Target, a MULE transposase domain-containing protein from Aphanomyces: MTLVFALYGGLDVSFEKLSNYFEQINSANPGTHAKVESFGGHFHRSFFLSGFSARAAKYCQPVIALDGTHLKGLMNLNGTLLVASAKDPNNSMLILGLAIVPVENGANWTWFLKHLKQAGVFANNPVVISDRSDKFMQDSTAILCPSILYASYCGQHTEH

Starting design, an 84-residue minibinder: QLFNLNDPKSFLIEMLMITAAIVLMMKKDNGDKKVTPKEVLKDAVEILKMIGIKFDFDSEEDFEKFLKQKEKPFKEFLKYLKKN

A model of the two together, with the target as the first chain:
């Protein structure tokens, strides 16, 4: 038993092995987009969107809500949870995609939006809403999804 | 038997195991000390609750019992990852 193994309650996990498992998930579940990335040999960020969610998104109302929540304040983890959600025809909430990223910044939002696009959840040109009104979010959604409207529900449509 | 996203019970369990594995890596990278399976699973449940997954616990005792019951499955999941 190594010192590192003892410090983590006899638990061990490697980025490579988790990444291999995500590939198995994708292969076993058509339409699912599971991705995990490393930086400097350490966990960096992850994305998950199930094939069920991807198929269901086609029948959702044409509005996608984006939200970010810091993990530090509740769980003392250094990271941020990004969530994309929609409402089905019965107005019930459906989680489309989620990500764990190191920080809520433009690069990580762009990365999240790209994976959402690759999963097909923007195919029906939804309105994308969030509480962010910054120019980066507006420009990123316009570049990735040129036929959609980005709106901030902090009171105003954002134009820059 | 791997991951079946069409079965709600299997989906919940798989999301918990994946999230717990990510939490474990994040705690290790942060240099956290005395990380236990229970602590990792607790944080994973809280993350899943934040995205809207329901966990119905009548008391803190029921929550603690759930976490304890999931320790062995989590260790077996990590063992499965090492083999593959």
């Amino acid at each position: 038993m190594t010192l590192v193994f003892a410090l983590y309650g006899g638990l061990d996990v490697s980025f490579e092995k988790l990444s291999n498992y995500f590939e198995q998930i994708n292969s076993a579940n058509p339409g699912t987009h599971a991705k995990v990335e490393s930086f400097g040999g350490h966990f960096h960020r992850s994305f998950f969107l199930s094939g069920f969610s991807a198929r269901a998104a086609k029948y959702c109302q044409p509005v996608i809500a984006l939200d970010g929540t810091h993990l530090k304040g509740l769980m003392n983890l250094n990271g941020t949870l990004l969530v994309a959600s929609a409402k089905d025809p019965n107005n019930s909430m459906l989680i489309l995609g989620l990500a764990i990223v190191p920080v809520e910044n433009g690069a990580n939002w762009t990365w999240f939006l790209k994976h959402l696009k690759q999963a097909g959840v923007f195919a029906n040109n939804p309105v994308v809403i969030s509480d962010r009104s910054d120019k980066f979010m507006q420009d990123s959604t316009a570049i990735l999804c040129p036929s959609i409207l980005y709106a901030s529900y902090c009171g105003q449509h954002t134009e820059h | 038997q791997l991951f079946n996203l069409n079965d709600p019970k299997s989906f919940l369990i798989e999301m918990l195991m994946i999230t717990a594995a990510i939490v474990l890596m994040m705690k290790k990278d942060n240099g956290d000390k005395k990380v236990t399976p229970k602590e990792v699973l607790k944080d994973a449940v809280e993350i899943l609750k934040m995205i809207g997954i329901k966990f119905d616990f009548d008391s803190e005792e029921d929550f603690e019992k759930f976490l304890k019951q999931k320790e062995k499955p989590f260790k077996e999941f990590l063992k499965y990852l090492k083999k593959n």

The site is largely hydrophobic. Binder helix 1 lies across target Leu18, Tyr21, Phe43 and Phe48, helix 2 covers target Leu71, Met75 and Leu81, and helix 3 meets target Leu11, Val13 and Tyr21. No experiment stands behind the structures or outcomes here; all are computed predictions. Every mutation is in the binder and is made on the reference, the best design so far.

The first variant carries Leu2Phe, Asn4Asp, Leu5Ala and Lys34Gln, all in loops. Leu2 rests on target Gln24 and Leu5 on target Asn29 and Ser50; the others contribute little contact. Upon these mutations, the complex is predicted to form about as readily, and the start remains the reference. Phe2 and Ala5 only graze the target, suggesting that both leucines are dispensable.

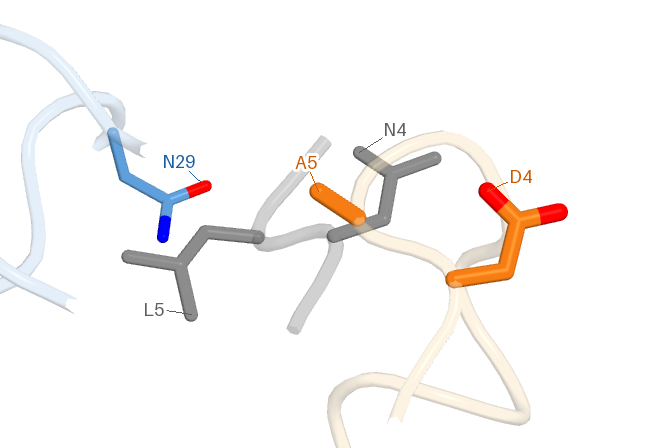
Leu5Ala and Asn4Asp near target Asn29, with the old binder overlaid on the new pose, old side chains gray, new ones orange and target residues blue. Here and below, any dashes link polar atoms that lie close in one sampled model; the discussion ignores those that don't recur across predictions.

Next come Leu5Arg, Ala21Gly and Phe77Asp. In helix 1, Ala21 brushes target Val13 and Leu18; in helix 3, Phe77 lies against target Tyr21. With these introduced, predicted affinity falls sharply. The pose shifts, Asp77 makes no lasting contact, and binder Lys28 loses its salt bridge to target Asp12. Losing an aromatic partner or loosening the helix with glycine could each contribute.

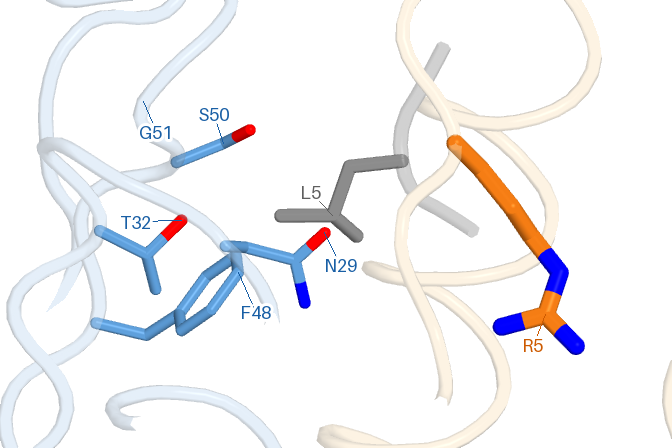
Leu5Arg with target Asn29, Thr32, Phe48, Ser50 and Gly51.

Lys28Glu, Asp32Glu, Ile47Met and Phe74Leu follow. Lys28 pairs with target Asp12, both it and Asp32 hydrogen-bond to target Tyr8, Ile47 sits among target Leu71, Met75 and Leu81, and Phe74 grazes target Leu11. The modeled complex suggests much looser binding. Met47 keeps its neighbors and adds target Ile100, but the salt bridge and both hydrogen bonds go. Placing a negative charge near target Asp12 is a plausible cause.

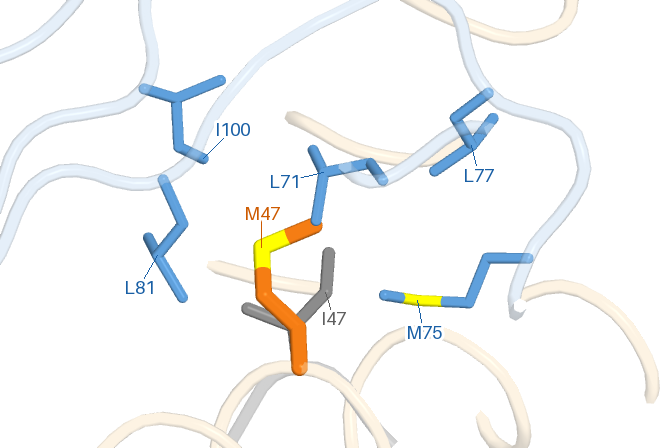
Ile47Met with target Leu71, Met75, Leu77, Leu81 and Ile100.

Another variant combines Ile18Thr, Ala21Ser, Asn30Asp and Ile51Val. Ile18 contacts target Tyr21 and Phe22, Asn30 hydrogen-bonds to target Asn78, and Ile51, in helix 2, touches target Leu81 and Val83. The predicted interface is about equal to the reference's. Thr18 and Asp30 keep their partners, Ser21 meets target Leu18, and Val51 trades target Val83 for Leu98. Similar shapes probably preserve the fit.

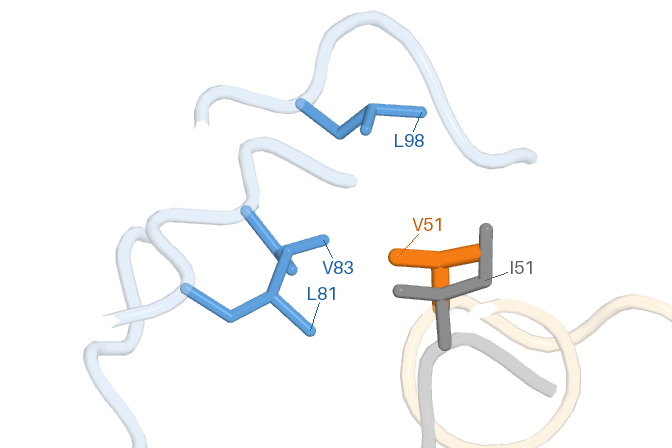
Ile51Val with target Leu81, Val83 and Leu98.

Asp29Gln and Asn30Gln, at the end of helix 1, come with Pro37Ala in helix 2. Asp29 hydrogen-bonds to target His42 and the Phe43 backbone, Asn30 to target Asn78, and Pro37 touches target Leu11. The complex is predicted to form more readily, and this becomes the reference. Gln29 keeps the backbone bond and lies against both rings. Gln30 reaches the backbone of target Asn76 and Asn78 and leans on Leu77, while Ala37 retains its contact. Longer, neutral amides may help by combining hydrogen bonding with packing, though no mutation is isolated.

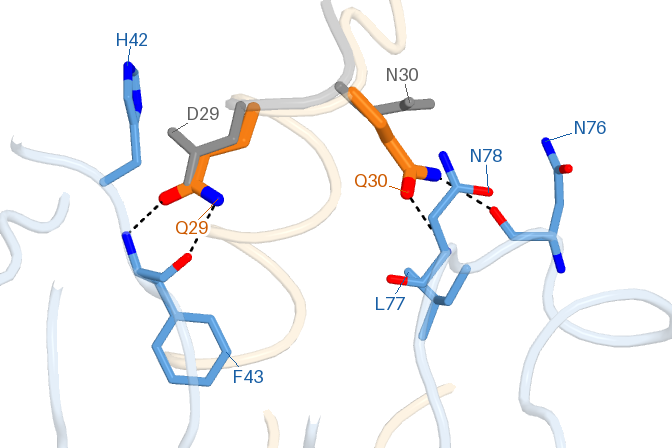
Asp29Gln and Asn30Gln with target His42, Phe43, Asn76, Leu77 and Asn78.

The next mutations are Leu24Ser, Gly31Trp and Leu81Trp. Leu24, in helix 1, covers target Leu11, Asp12 and Val13; Gly31 skims target Tyr8; Leu81, in helix 3, meets target Tyr21. Predicted affinity drops steeply. Both tryptophans find contacts, Trp81 with target Lys17, Leu18 and Tyr21, but Ser24 hardly reaches its patch and the Lys28 salt bridge disappears. Lost hydrophobic cover and added bulk may both disturb this region.

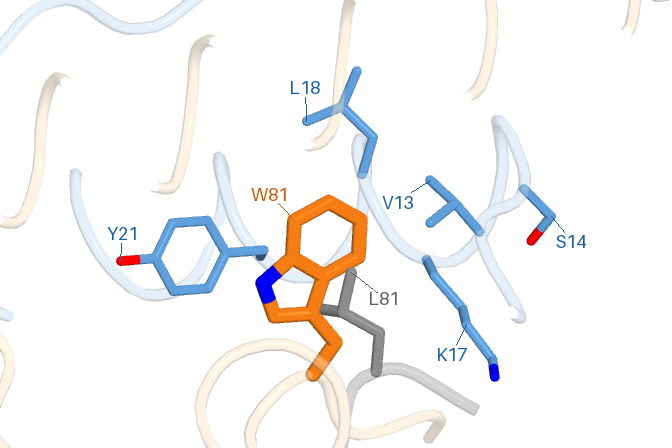
Leu81Trp with target Val13, Ser14, Lys17, Leu18 and Tyr21.

Ile22Asp, Gln30Glu and Asn84Val are tried together. Ile22, in helix 1, rests on target Phe43, Gln30 bonds to the backbone of target Asn76 and Asn78, and terminal Asn84 makes only glancing contacts. The model suggests looser binding. The binder adopts a different pose, with Asp22 bonding to target Asn29 and Ser50. The original site probably disfavors a buried carboxylate, and glutamate cannot replace glutamine as a hydrogen-bond donor.

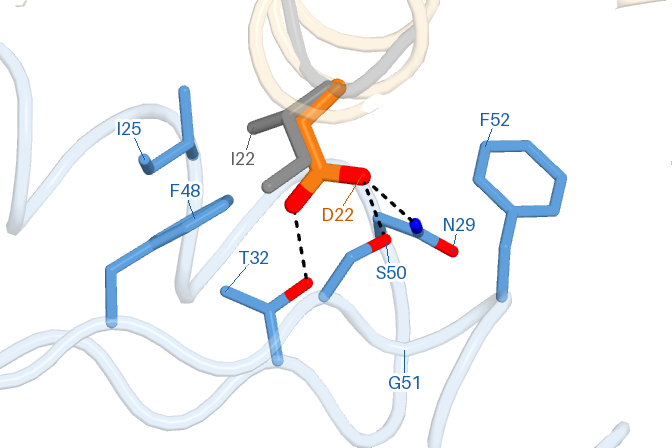
Ile22Asp near target Ile25, Asn29, Phe48 and Ser50, with the old binder overlaid on the new pose.

Asp43Tyr, Glu46Met and Lys82Asn come next. Asp43 and Glu46, in helix 2, flank target Met75, and Lys82, in helix 3, brushes target Lys17. The predicted interface is roughly as good as the reference's. Tyr43 and Met46 keep target Met75, Met46 adds Leu74, and Asn82 bonds to the target Asp12 backbone. Extra contact here seems to bring little.

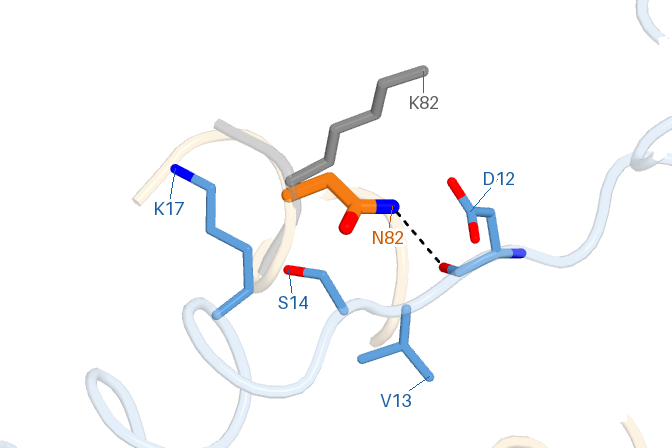
Lys82Asn with target Asp12, Val13, Ser14 and Lys17.

Ile51Asn joins Lys75Ala, Phe77Leu and Leu81Tyr. Ile51 touches target Leu81, Val83 and Ile95; along helix 3, Lys75 contacts target Leu11, and Phe77 and Leu81 meet target Tyr21. The complex is predicted to form far less readily. The pose shifts, all three helix 3 positions disengage, and Asn51 keeps only target Ile95. Losing the helix 3 contacts is a likely cause, perhaps compounded by an amide on a nonpolar patch.

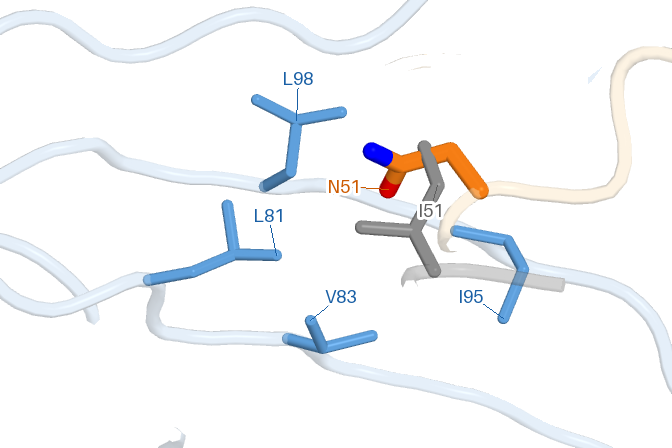
Ile51Asn with target Leu81, Val83, Ile95 and Leu98.

Phe3Asp, Asn6Glu and Asp32Ile alter loops. Phe3 lies on target Tyr21, Gln24 and Ala28, Asn6 hydrogen-bonds to target Arg55, and the Asp32 backbone bonds to target Tyr8. Predicted affinity holds about steady. Asp3 and Ile32 retain only faint contacts, while Glu6 forms a salt bridge with target Arg55. The gain may offset the losses, or these loop contacts may matter little.

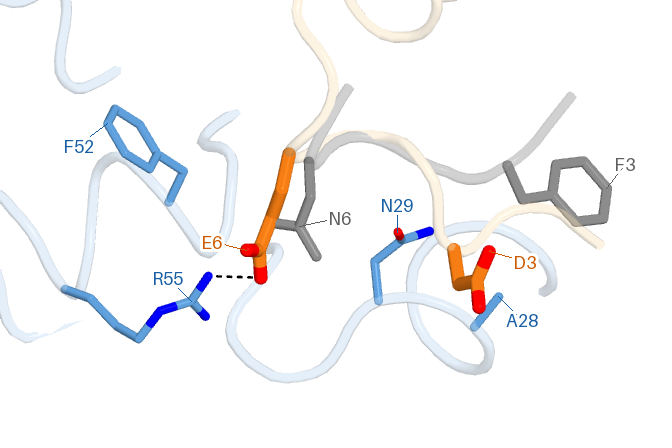
Phe3Asp and Asn6Glu near target Ala28, Asn29, Phe52 and Arg55, with the old binder overlaid on the new pose.

Then come Leu5Thr, Phe11Met, Leu24Ala and Lys27Tyr. Leu5 contacts target Asn29, Thr32 and Phe48. In helix 1, Phe11 meets target Phe48, Leu24 covers target Leu11 through Val13, and Lys27 touches target Leu77. The modeled complex points to weaker binding. Met11 moves to target Phe52 and Tyr27 adds target Asn76, but Thr5 and Ala24 make scant contact. As with serine, a small residue at 24 may leave its patch underfilled.

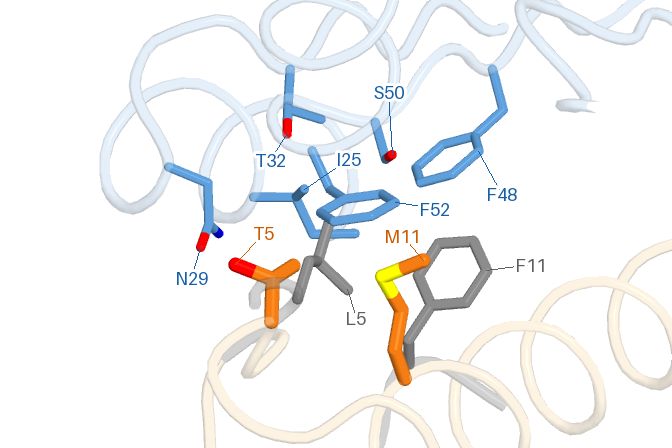
Leu5Thr and Phe11Met with target Ile25, Asn29, Thr32, Phe48, Ser50 and Phe52.

Ala21Arg, Gly31Ile, Glu46Lys and Ile47Val form the next variant. Ala21 and Gly31 touch the target lightly, Glu46 lies on target Met75, and Ile47 sits among target Leu71, Met75 and Leu81. The predicted interface is much worse than the reference's. Arg21 presses on target Leu18 and Tyr21, Ile31 meets target Leu77, Val47 loses target Leu71, and the pose shifts. Bulk at two formerly small positions may displace helix 1.

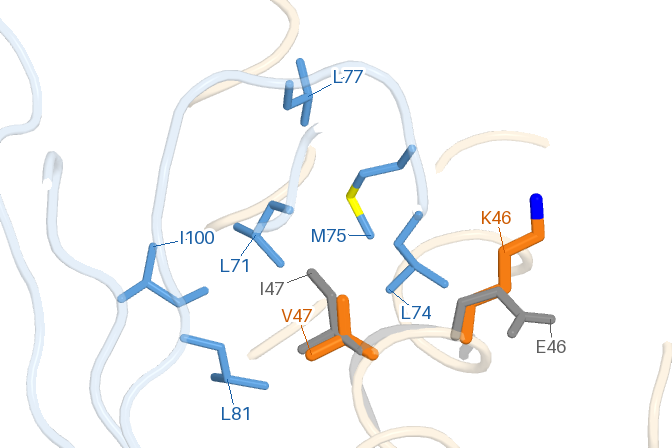
Ile47Val and Glu46Lys with target Leu71, Leu74, Met75, Leu77, Leu81 and Ile100.

Leu5Gln, Phe11Ala, Met25Ile and Ile51Ala follow. Leu5 and Phe11 share target Phe48; Met25, in helix 1, contacts target Val13, Phe15, Leu18 and Phe43; Ile51 touches target Leu81, Val83 and Ile95. The complex is predicted to form more readily, making this the reference. Gln5 hydrogen-bonds to target Thr32 and the Gly51 backbone. Ala11 loses contact, Ile25 keeps all but target Phe15, and Ala51 keeps target Val83. Binder Pro8, Ile22 and Ile53 gain target Phe52, Leu18 and Ile95, respectively. Smaller side chains may let their neighbors settle in, but the credit cannot be divided.

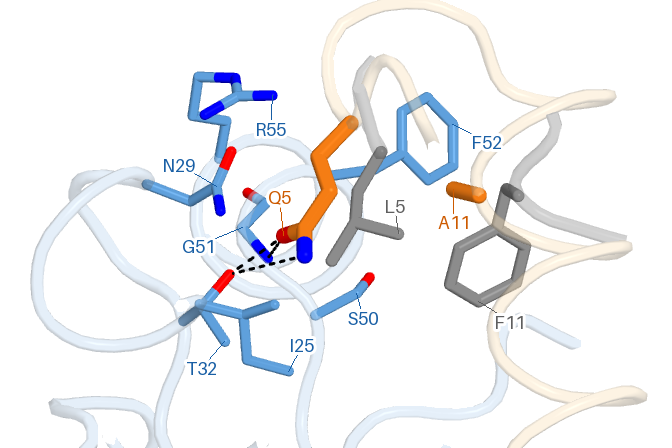
Leu5Gln and Phe11Ala with target Asn29, Thr32, Gly51, Phe52 and nearby residues.

The next set is Gln5Pro, Met17Phe, Asp43Ser and Phe63Met. Gln5 bonds to target Thr32 and Gly51, Asp43 touches target Met75, and the other two have no stable contact. Predicted affinity is little changed. Pro5 gives up both bonds, stays on target Asn29 and gains a backbone bond to target Arg55; Ser43 only grazes the target. The glutamine's bonds therefore look replaceable.

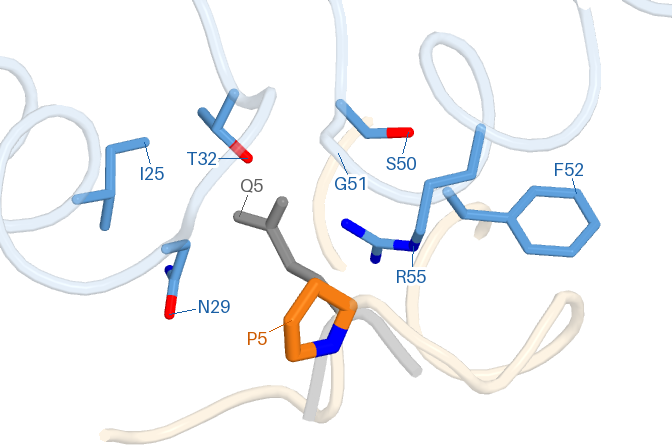
Gln5Pro with target Asn29, Thr32, Gly51, Arg55 and nearby residues.

Asp32Trp, Leu78His and Leu81Ile are combined. The Asp32 backbone bonds to target Tyr8; in helix 3, Leu78 covers target Leu11 and Val13, and Leu81 meets target Tyr21. The model indicates looser binding. Ile81 keeps its partner, but His78 disengages and Trp32 loses the bond. Since Asp32Ile also lost that bond without evident cost, the more polar histidine is the likelier cause, although tryptophan's bulk may contribute.

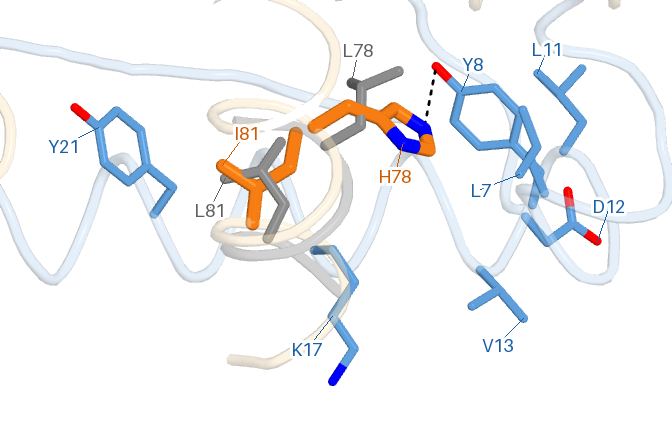
Leu78His and Leu81Ile with target Tyr8, Leu11, Val13, Tyr21 and nearby residues.

Leu81Ile is also tried with Gln1Ser and Met15Arg. Gln1 touches target Ala28 and bonds to Asn29, while Met15, in helix 1, lies on target Phe48 and Leu98. The predicted interface about matches the reference's. Ser1 largely lets go, and Ile81 adds target Val13. Arg15 keeps both partners, adds target Ile95 and bonds to target Ser53, its long aliphatic stem apparently standing in for methionine.

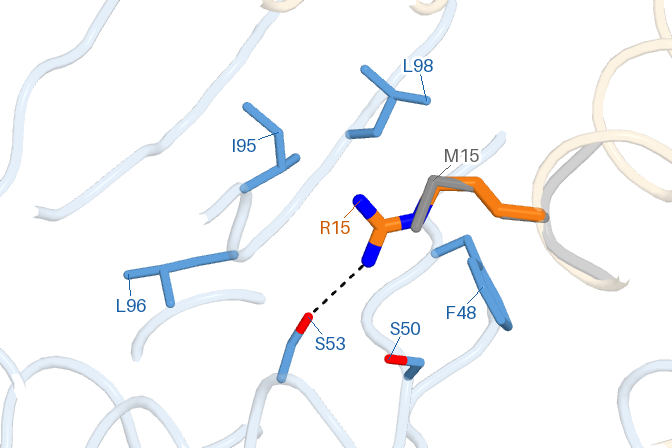
Met15Arg with target Phe48, Ser50, Ser53, Ile95, Leu96 and Leu98.

Lys27Met, Glu46Lys and Lys82Ile come next. Lys27 contacts target Leu77, Glu46 target Met75, and the Lys82 backbone bonds to target Lys17. The complex is predicted to form about as readily. Met27 loosens its contact, and Lys46 keeps its partner despite the charge reversal. Ile82 gains target Leu11 through Val13 as binder Leu24 loses Leu11 and Val13, so one hydrophobic residue may be covering for another.

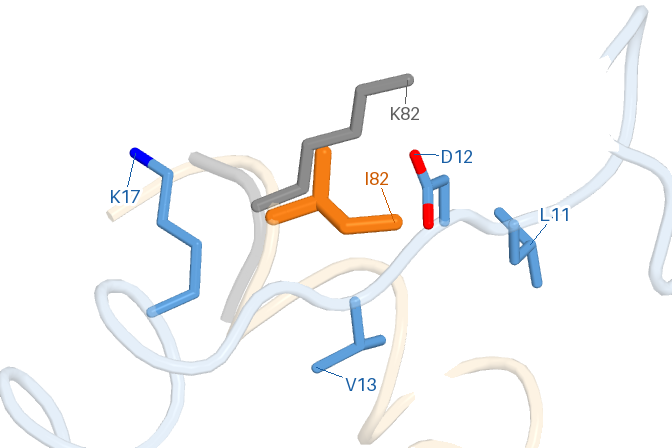
Lys82Ile with target Leu11, Asp12, Val13 and Lys17.

Ile47Leu, Leu48Arg and Lys75Ser are introduced together. In helix 2, Ile47 contacts target Leu71, Met75 and Leu81, and Leu48 brushes target Leu98; Lys75 rests on target Leu11. Predicted affinity falls sharply. Leu47 keeps only target Met75, Arg48 and Ser75 have no stable contact, and binder Glu14 loses its hydrogen bond to target Tyr21. Isoleucine's shape may matter, and Arg48 may also disturb the binder's own packing.

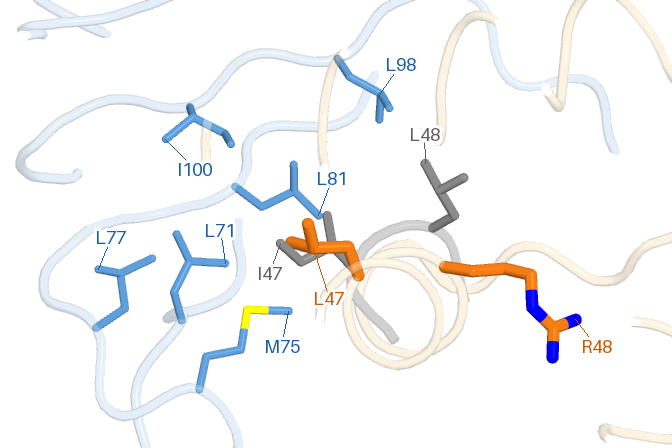
Ile47Leu and Leu48Arg with target Leu71, Met75, Leu77, Leu81, Leu98 and Ile100.

The best design carries Asp29Gln, Asn30Gln and Pro37Ala together with Leu5Gln, Phe11Ala, Met25Ile and Ile51Ala. It is predicted to bind better than the start, with a confidently modeled interface.

Final sequence: QLFNQNDPKSALIEMLMITAAIVLIMKKQQGDKKVTAKEVLKDAVEILKMAGIKFDFDSEEDFEKFLKQKEKPFKEFLKYLKKN

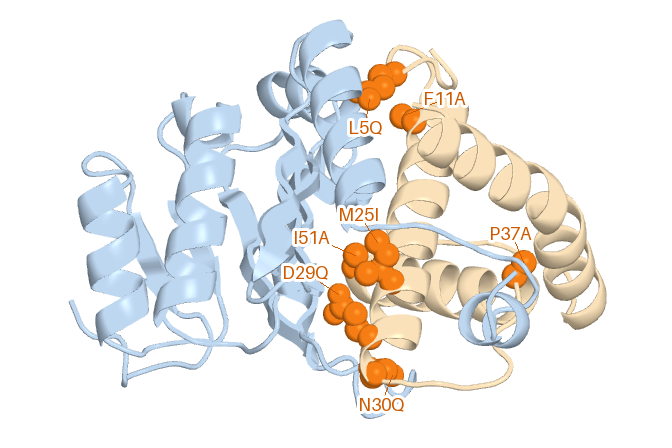
The final complex, with the target pale blue, the binder pale orange and side chains that differ from the start as orange spheres.

The predictions favor a hydrophobic binder face with a few well-placed polar groups, though every mutation was judged in combination. On helix 1, they favor nonpolar residues at 22, 25 and 26 against target Phe43, leucine at 24 over target Leu11 and Val13, Lys28 opposite target Asp12, and glutamines at 29 and 30 that reach the target backbone. On helix 2, they favor Ile47 among target Leu71, Met75 and Leu81, since every variant replacing it fares far worse. On helix 3, they favor Lys75 and Leu78 against target Leu11, with Phe77 and leucine or isoleucine at 81 against target Tyr21. Alanine suffices at 11 and 51, while the N-terminal loop and positions 43, 46 and 82 tolerate varied chemistry. The predictions argue against acids at 22, 28 and 77, glycine or arginine at 21, bulk at 31, small residues at 24 and 75, and large aromatics at 81.